# Designing a minibinder against a Streptomyces cupredoxin domain-containing protein

The target was a cupredoxin domain-containing protein from Streptomyces: MPKRRDVAAATWTAWVAAVSLLAAGCLEQPAGDSAPPYAGPTAGPADRPATGTAKKDADGVQRITVTVDDRQRFFPSHIRARPGPLVITVRNTGGTPHTLTLQGRGERAGSGMDNLNGGRSDSIRLNFTRTGRYPFRCAYHAGAGMAGEILLR

The starting minibinder was: MKKLDLSKPKAVEAISKDPVYMIILVKEKGEAYIEVHRPKDPKDPSPNAAYENLNLKVKTKEEITLEELKEFLKKHLKKEFKEVKLLN

Predicted structure:
Amino acid sequence: MPKRRDVAAATWTAWVAAVSLLAAGCLEQPAGDSAPPYAGPTAGPADRPATGTAKKDADGVQRITVTVDDRQRFFPSHIRARPGPLVITVRNTGGTPHTLTLQGRGERAGSGMDNLNGGRSDSIRLNFTRTGRYPFRCAYHAGAGMAGEILLR
Amino acid sequence: MKKLDLSKPKAVEAISKDPVYMIILVKEKGEAYIEVHRPKDPKDPSPNAAYENLNLKVKTKEEITLEELKEFLKKHLKKEFKEVKLLN
């Protein structure tokens, strides 16, 4: 493998601040018929499939925040929701660009976040009409296994 | 010779002797651009090492092949590239 480093960056930066530590739900059982593989018992919290539940706000829209980072992971990687409007806010807390691309042939396949550069956040607005499992991946890092799914019940 | 489909952004790993770059090709308003990212820590050999944006946005050929991109990068980054590899 070639060495990957050579030069200091131009000043990208900004504010990073306002961290929301999502410490919840590390033992949540996945919903649906096909649960994601359980990470082994010796794995730390970051090595388990992290599951989060979208919160339905007063306007009827379900919302959840997903982080992506330089370890090429979605956190949470598994999103529980119900059919209806869903907004996923994606925060890139690292420097490496990522996507969040819905896969398969199901509803909304191919939709998602097409490119999110480091340090940025943006939102995906979806509306699901059917229950089921809706897998997604980073189109850039699918070969590294950067993937997750939306579990609609 | 297969031209890259830029209907969605494409990521290319461009391998020089040192370092490996991540190049994002985007199409905006009918024009194609590259964004150049390189490793943040030059001594981190991991395959998932962090990258940083050089904040360069360089216009390129709208219907570019990987081989043409390789030559374009050689010219603009003044480096020899052993390989360019499409990630998506």
């Amino acid at each position: 493998m070639p060495k990957r480093r050579d030069v200091a960056a131009a000043t990208w930066t900004a504010w990073v601040a306002a961290v929301s530590l999502l410490a919840a739900g590390c033992l949540e059982q996945p919903a649906g018929d096909s649960a994601p593989p359980y990470a082994g018992p010796t794995a730390g919290p970051a090595d388990r499939p992290a599951t989060g539940t979208a919160k339905k706000d007063a306007d009827g829209v379900q919302r959840i925040t997903v982080t992506v980072d330089d370890r090429q992971r979605f956190f949470p990687s598994h999103i529980r929701a119900r059919p209806g409007p869903l907004v996923i806010t994606v925060r890139n807390t690292g420097g490496t660009p990522h996507t969040l691309t819905l896969q398969g042939r199901g509803e909304r396949a191919g939709s998602g976040m097409d490119n999110l550069n480091g340090g940025r956040s943006d939102s995906i607005r979806l509306n699901f009409t059917r229950t089921g499992r809706y897998p997604f991946r980073c189109a850039y890092h699918a070969g590294a296994g950067m993937a997750g799914e939306i579990l609609l019940r | 010779m297969k031209k890259l489909d830029l209907s969605k952004p494409k990521a290319v790993e461009a391998i020089s002797k040192d370092p490996v770059y991540m190049i994002i090709l985007v199409k905006e308003k009918g024009e194609a651009y590259i964004e150049v990212h390189r490793p943040k820590d030059p001594k981190d050999p991991s395959p998932n090492a962090a990258y940083e944006n050089l904040n360069l946005k360089v216009k390129t050929k709208e219907e570019i092949t990987l081989e043409e991109l390789k030559e374009f990068l050689k010219k603009h980054l003044k480096k020899e590239f052993k390989e360019v590899k499409l990630l998506n």

Every structure and binding effect here was computed rather than measured, and would need confirming by experiment.

Trial 1. In the I15L and I24V variant, the predicted interaction with the target was about the same. Binder position 15 made no lasting contact either way. On the binder's second strand, I24 had rested against target P97 and Y140, whereas the shorter valine reached only P97. The pose shifted and binder Y51 picked up target G95, perhaps offsetting that loss. The starting design remained the incumbent, the best so far.

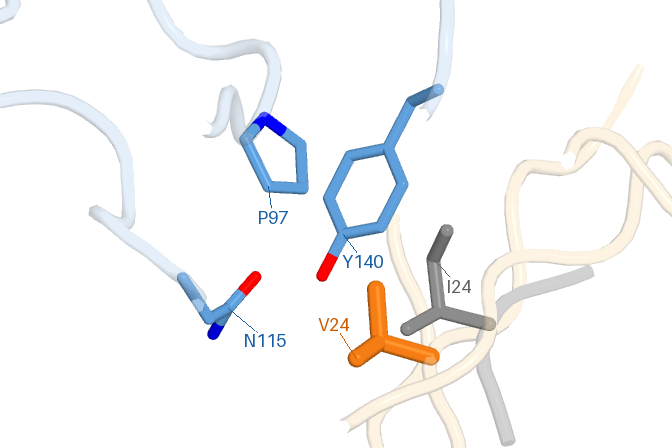
I24V beside target P97, N115 and Y140, with the old side chain gray, the new one orange and target residues blue. In every panel, a dashed line is a polar contact in that particular model; the text counts only contacts that most of the models share.

Trial 2. Given I34V and P47K, the binder was predicted to bind far more readily. Binder P47, in a loop, had only grazed target Q72, and neither the new lysine nor position 34 held a steady contact. The pose shifted, however, and the backbone of binder A49 gained a hydrogen bond to target T96. Removing a rigid proline may have let the loop settle, though neither swap was tested alone. Both were carried forward.

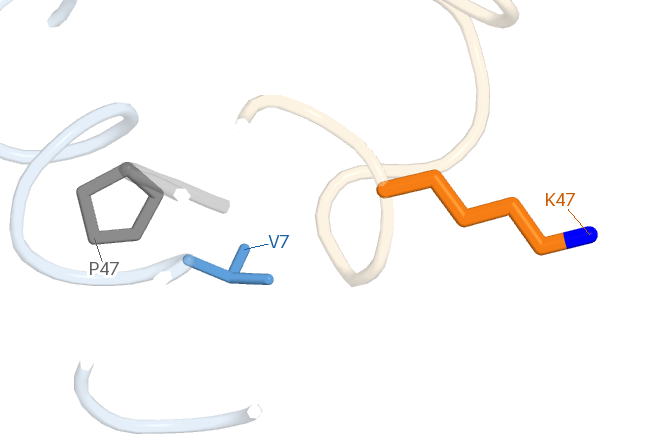
P47K with target V7, the old binder laid onto the new pose.

Trial 3. After A11V, I24H, E83L and L87F, the binder was expected to bind far more loosely. No reliable pose emerged, so the new contacts were unknown. In the incumbent, binder A11, I24 and L87 all leaned on target Y140, while E83 had no steady partner. Extra bulk or a polar histidine around that ring may have spoiled the fit. The swaps were dropped.

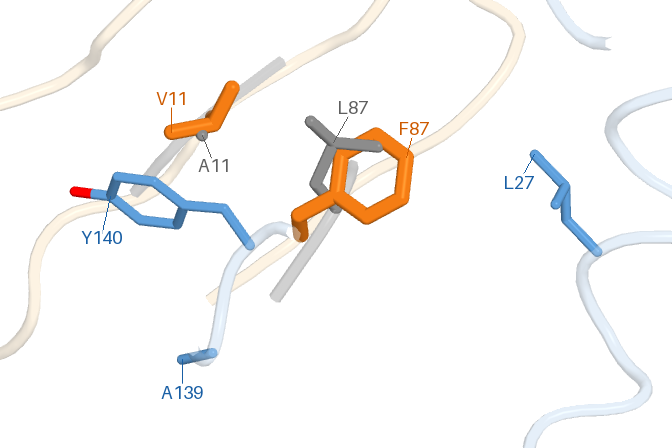
L87F and A11V laid onto the earlier pose, with target L27, A139 and Y140.

Trial 4. When the binder took on A11F, E13T, H37K and K85Y, its predicted engagement was severely impaired. Only two of the replaced residues had held the target: A11 against target Y140, and H37 against target P97. Phenylalanine might have crowded the first site, and lysine offered no flat ring for the second, but there was no dependable pose to check. The incumbent stayed.

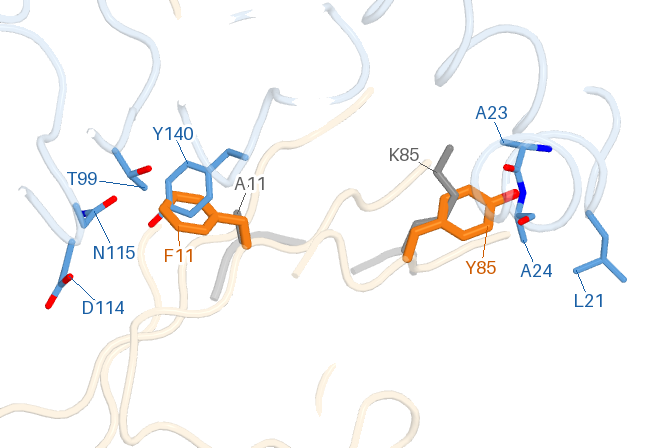
A11F and K85Y on the earlier pose, with target residues including D114, N115 and Y140.

Trial 5. E13D and E35L, placed in the incumbent, shifted computed binding sharply for the worse. Binder E13 had no steady contact, but E35, on the third strand, had hydrogen-bonded to target N117. A leucine side chain cannot make that bond, which made it the likelier cause. The variant could not be placed with confidence and was set aside.

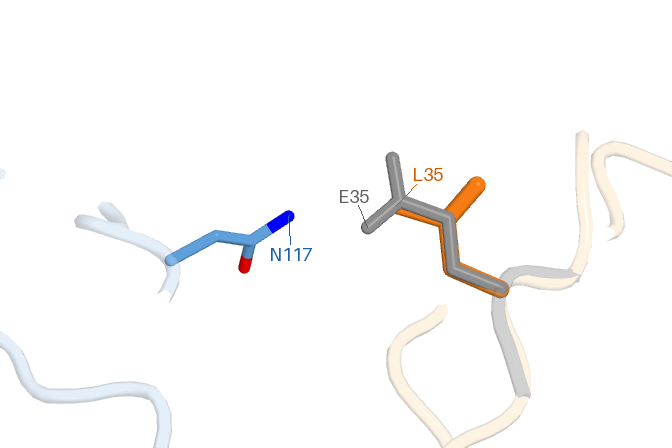
E35L on the earlier pose, with target N117.

Trial 6. In the M22N, P45I, Y51F and K82L variant, the modelled interaction was greatly weakened. Binder M22 had covered target P97 and Y140, and binder Y51 had met target T96 through packing and a backbone hydrogen bond. The other two positions lacked steady contacts. A short, polar asparagine seemed a poor substitute for methionine against those rings, although an uncertain pose left the cause open. Nothing was kept.

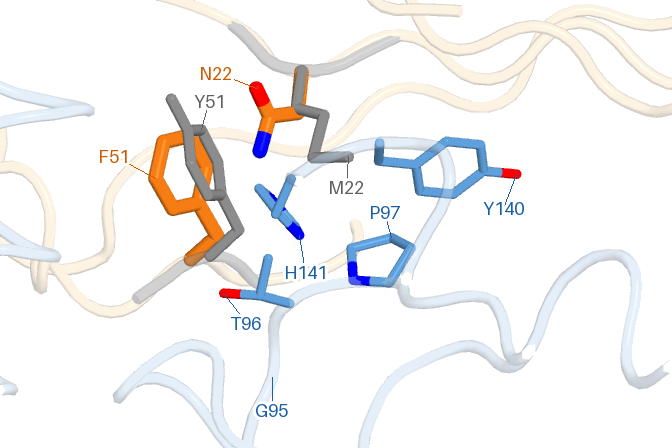
Y51F and M22N on the earlier pose, with target G95, T96, P97, Y140 and H141.

Trial 7. Carrying H37F, K47A, E83D and N88Q, the binder was predicted to bind much less readily. Binder H37 had lain against target P97, and the binder's terminal N88 against target A139 and Y140. Phenylalanine preserved a ring and glutamine preserved an amide, while the other swaps fell outside the steady contacts. With no trustworthy pose, the loss went unexplained, and the incumbent stood.

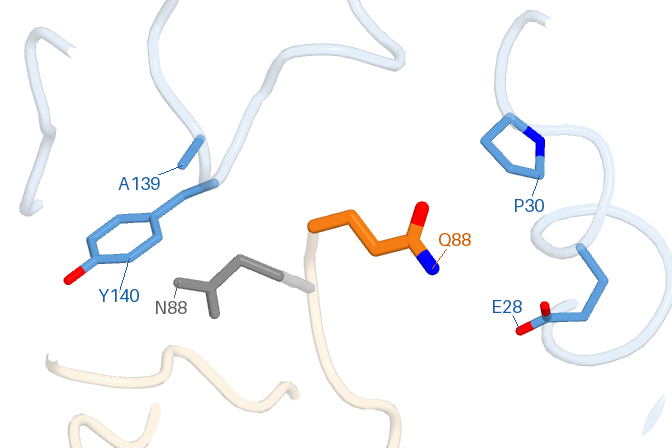
N88Q on the earlier pose, with target E28, P30, A139 and Y140.

Trial 8. After A11I and E13W, the binder was expected to hold on far more loosely. Both swaps enlarged side chains on its first strand, where A11 had touched target Y140 and E13 had no steady partner. No convincing pose survived, and both were discarded. As with valine and phenylalanine earlier, position 11 may have lacked room for more than a methyl group.

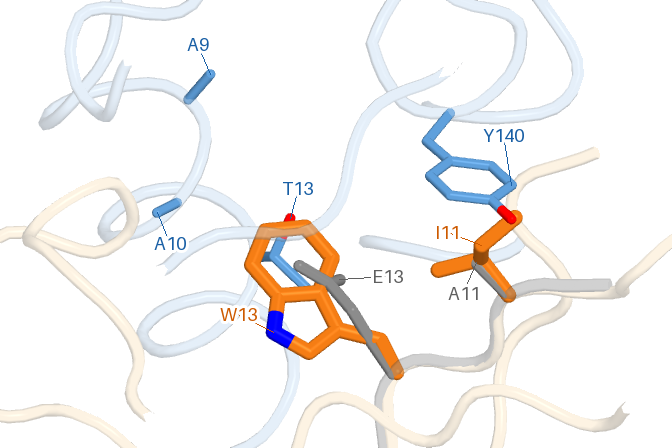
A11I and E13W on the earlier pose, with target A9, A10, T13 and Y140.

Trial 9. Once the binder took on A49P and A50F, its computed engagement fell steeply. In this binder loop, A49 had made the backbone hydrogen bond to target T96, and A50 had nestled against target D70. Proline restricts the backbone and removes its amide hydrogen, while phenylalanine would put a large nonpolar ring beside an acid. Either could explain why no clear pose formed. Neither was retained.

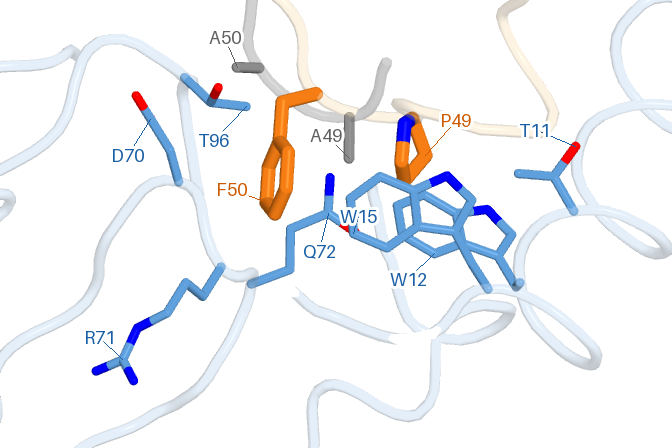
A50F and A49P, with target residues including D70, R71, Q72 and T96.

Trial 10. K8R and H37A, introduced into the incumbent, gave a strongly unfavorable shift in predicted binding. Binder K8 had formed a salt bridge with target D114 and a hydrogen bond to the backbone of target G110. Arginine kept the charge but changed its geometry, and alanine removed the ring that had met target P97. The pose was unresolved, the two effects could not be separated, and the pair was dropped.

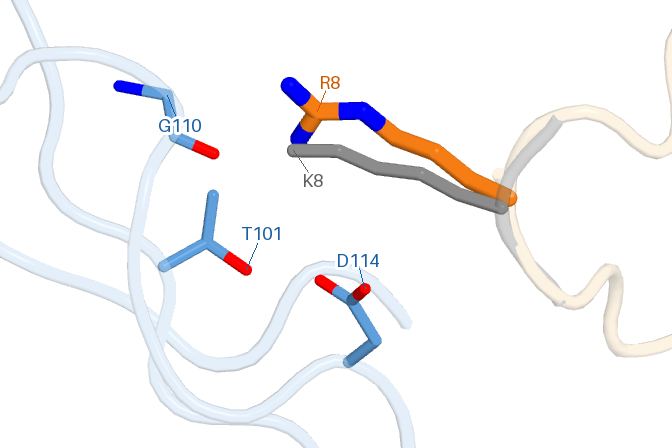
K8R on the earlier pose, with target T101, G110 and D114.

Trial 11. In the I15V, A49K, Y51F and E83D variant, the predicted interaction was weakened. Binder K49 kept alanine's backbone hydrogen bond to target T96. Binder F51 still pressed against that threonine but lost its own backbone bond to it, and binder positions 15 and 83 remained without steady contacts. Because the lost bond came from the main chain, the accompanying shift in pose was a more plausible direct cause than the missing hydroxyl. The incumbent was retained.

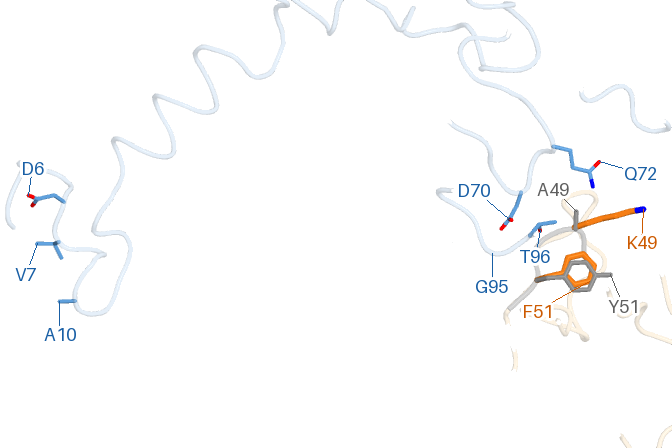
A49K and Y51F, with target residues including D70, Q72, G95 and T96.

Trial 12. With P9F and E13N, the binder was modelled as binding far less readily. Binder E13 had no regular partner, but P9 had fitted against target D114 and N115. That proline may also have stiffened the loop presenting binder K8, something phenylalanine would do poorly. The variant found no credible pose and was not kept.

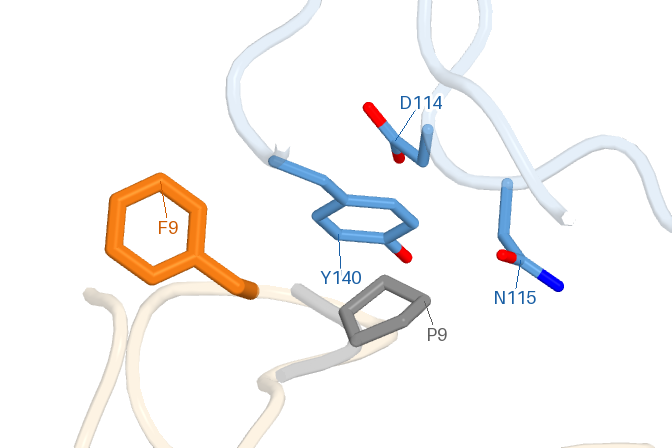
P9F on the earlier pose, with target D114, N115 and Y140.

Trial 13. After E13R, V20T, H37F and L56I, the binder was predicted to bind tighter. It adopted a different pose, with binder F37 resting on target P97 as histidine had, and the other three positions still making no steady contact. A nonpolar aromatic face suits a proline ring, so phenylalanine may have helped. Yet H37F had also been part of the large loss in trial 7, and no variant isolated it. All four swaps passed into the new incumbent.

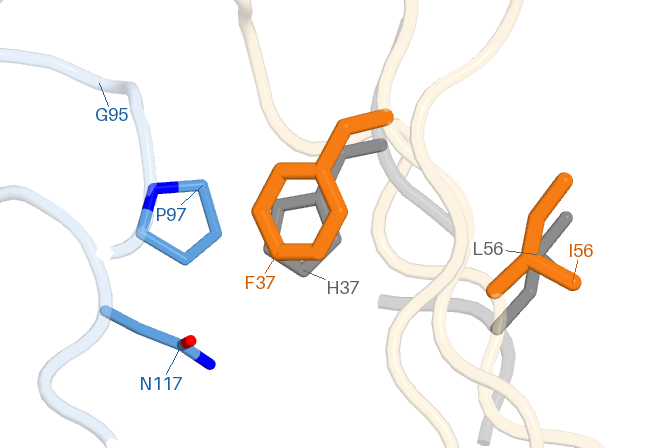
H37F and L56I, with target G95, P97 and N117.

Trial 14. When the binder took on P9K, M22L, A50V and N53R, its expected engagement was badly impaired. Three swaps altered packing sites: binder P9 on target D114 and N115, binder M22 on target P97 and Y140, and binder A50 on target D70. Binder N53 had merely brushed target N117. A looser loop or ill-fitting branched side chains were possible causes, but the new pose was too uncertain to say. None was carried forward.

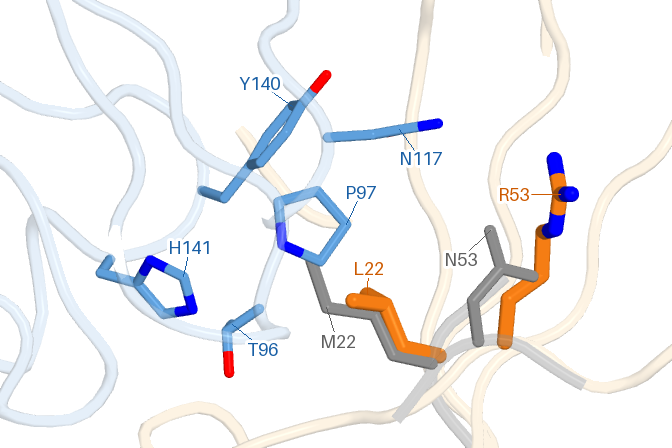
M22L and N53R on the earlier pose, with target T96, P97, N117, Y140 and H141.

Trial 15. K47Q, A49Y, A50S and L87R, placed in the incumbent, made computed binding far worse. The binder sat differently. Its A49 had by now only skimmed target Q72 and T96, whereas Y49 lay against target T101, Q103, A109 and G110, with a backbone hydrogen bond to Q103. Binder S50 gave up target D70 for glancing contacts, and position 47 stayed free. Binder R87 traded leucine's packing on target Y140 for a hydrogen bond to it, adding a salt bridge with target D114 and contacts with N115 and N117. These new interactions apparently did not compensate for leaving the earlier arrangement, and the incumbent stayed.

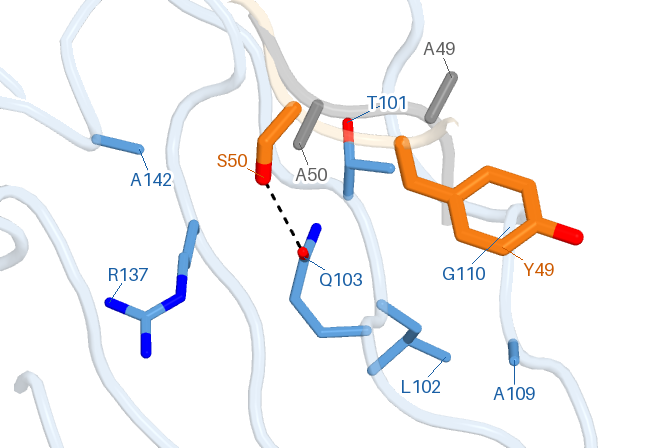
A49Y and A50S with target residues including T101, Q103, A109 and G110, the old binder laid onto the new pose.

Trial 16. In the A11Q, F37L, A50H and L87N variant, the modelled interaction was much weakened. Polar amides replaced binder A11 and L87, both nonpolar partners of target Y140. Binder position 37 lost its ring against target P97, and binder position 50 grew beside target D70. Any of these could have disturbed the packing, and no reliable pose remained. The swaps were rejected.

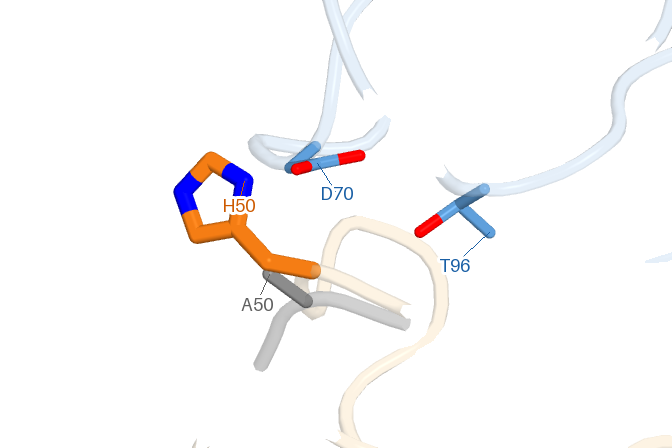
A50H on the earlier pose, with target D70 and T96.

Trial 17. Given K8A, P9K, E35M and F37Y, the binder was predicted to bind far less readily. The swaps removed the side chains that had bonded to target G110, D114 and N117, replaced the proline beside target N115, and added a hydroxyl to the ring on target P97. A lysine one place along the binder's loop evidently did not rescue this combination. Its placement was uncertain, and it was discarded.

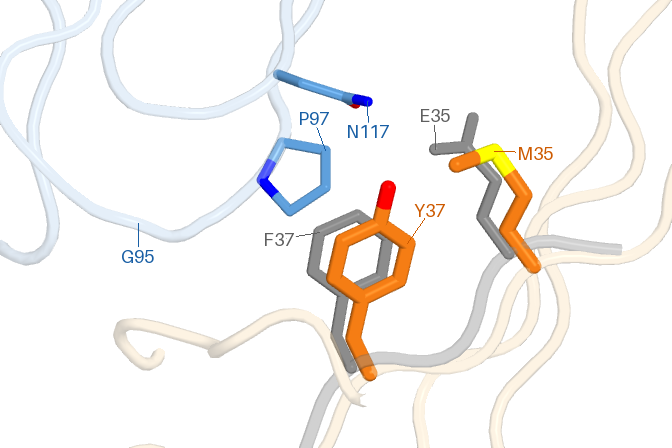
F37Y and E35M on the earlier pose, with target G95, P97 and N117.

The best design overall came from trial 13. It carried E13R, V20T, I34V, H37F, P47K and L56I, had a confidently modelled interface, and was predicted to bind far better than the start.

Its sequence was: MKKLDLSKPKAVRAISKDPTYMIILVKEKGEAYVEVFRPKDPKDPSKNAAYENLNIKVKTKEEITLEELKEFLKKHLKKEFKEVKLLN

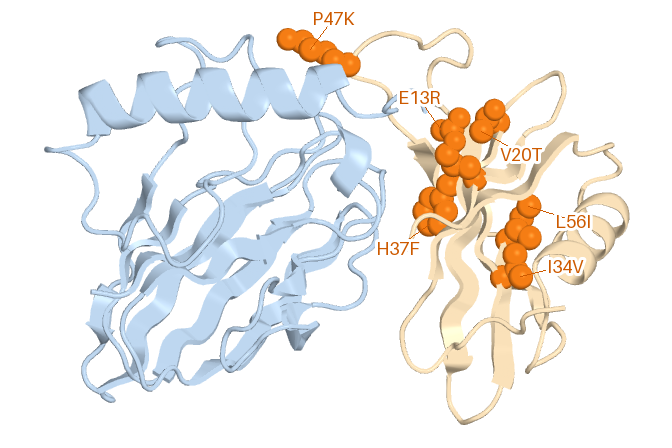
The whole final complex, with the target pale blue, the binder pale orange and side chains that differ from the start as orange spheres.

What did this target want from a binder? The predictions favored close, largely nonpolar cover for target P97 and Y140. Binder M22 and I24 spanned both rings, an aromatic residue at binder position 37 met the proline, and the binder's small A11 and aliphatic L87 met the tyrosine. Binder N88 completed that patch against target A139 and Y140.

Around it, they favored well-placed polar partners: binder K8 for target D114 and G110, with binder P9 alongside; a hydrogen-bonding glutamate at binder position 35 for target N117; and binder Y51 holding target T96 through both packing and backbone. At target D70, the final binder offered a small A50 and a salt bridge from K40.

The predictions disfavored variants that enlarged binder positions 11 or 50, replaced K8, P9 or E35, or put polar side chains at 22, 24 or 87. Every trial combined swaps, so these preferences remained inferences. Both predicted gains left those positions intact and mostly changed residues with little or no direct contact with the target.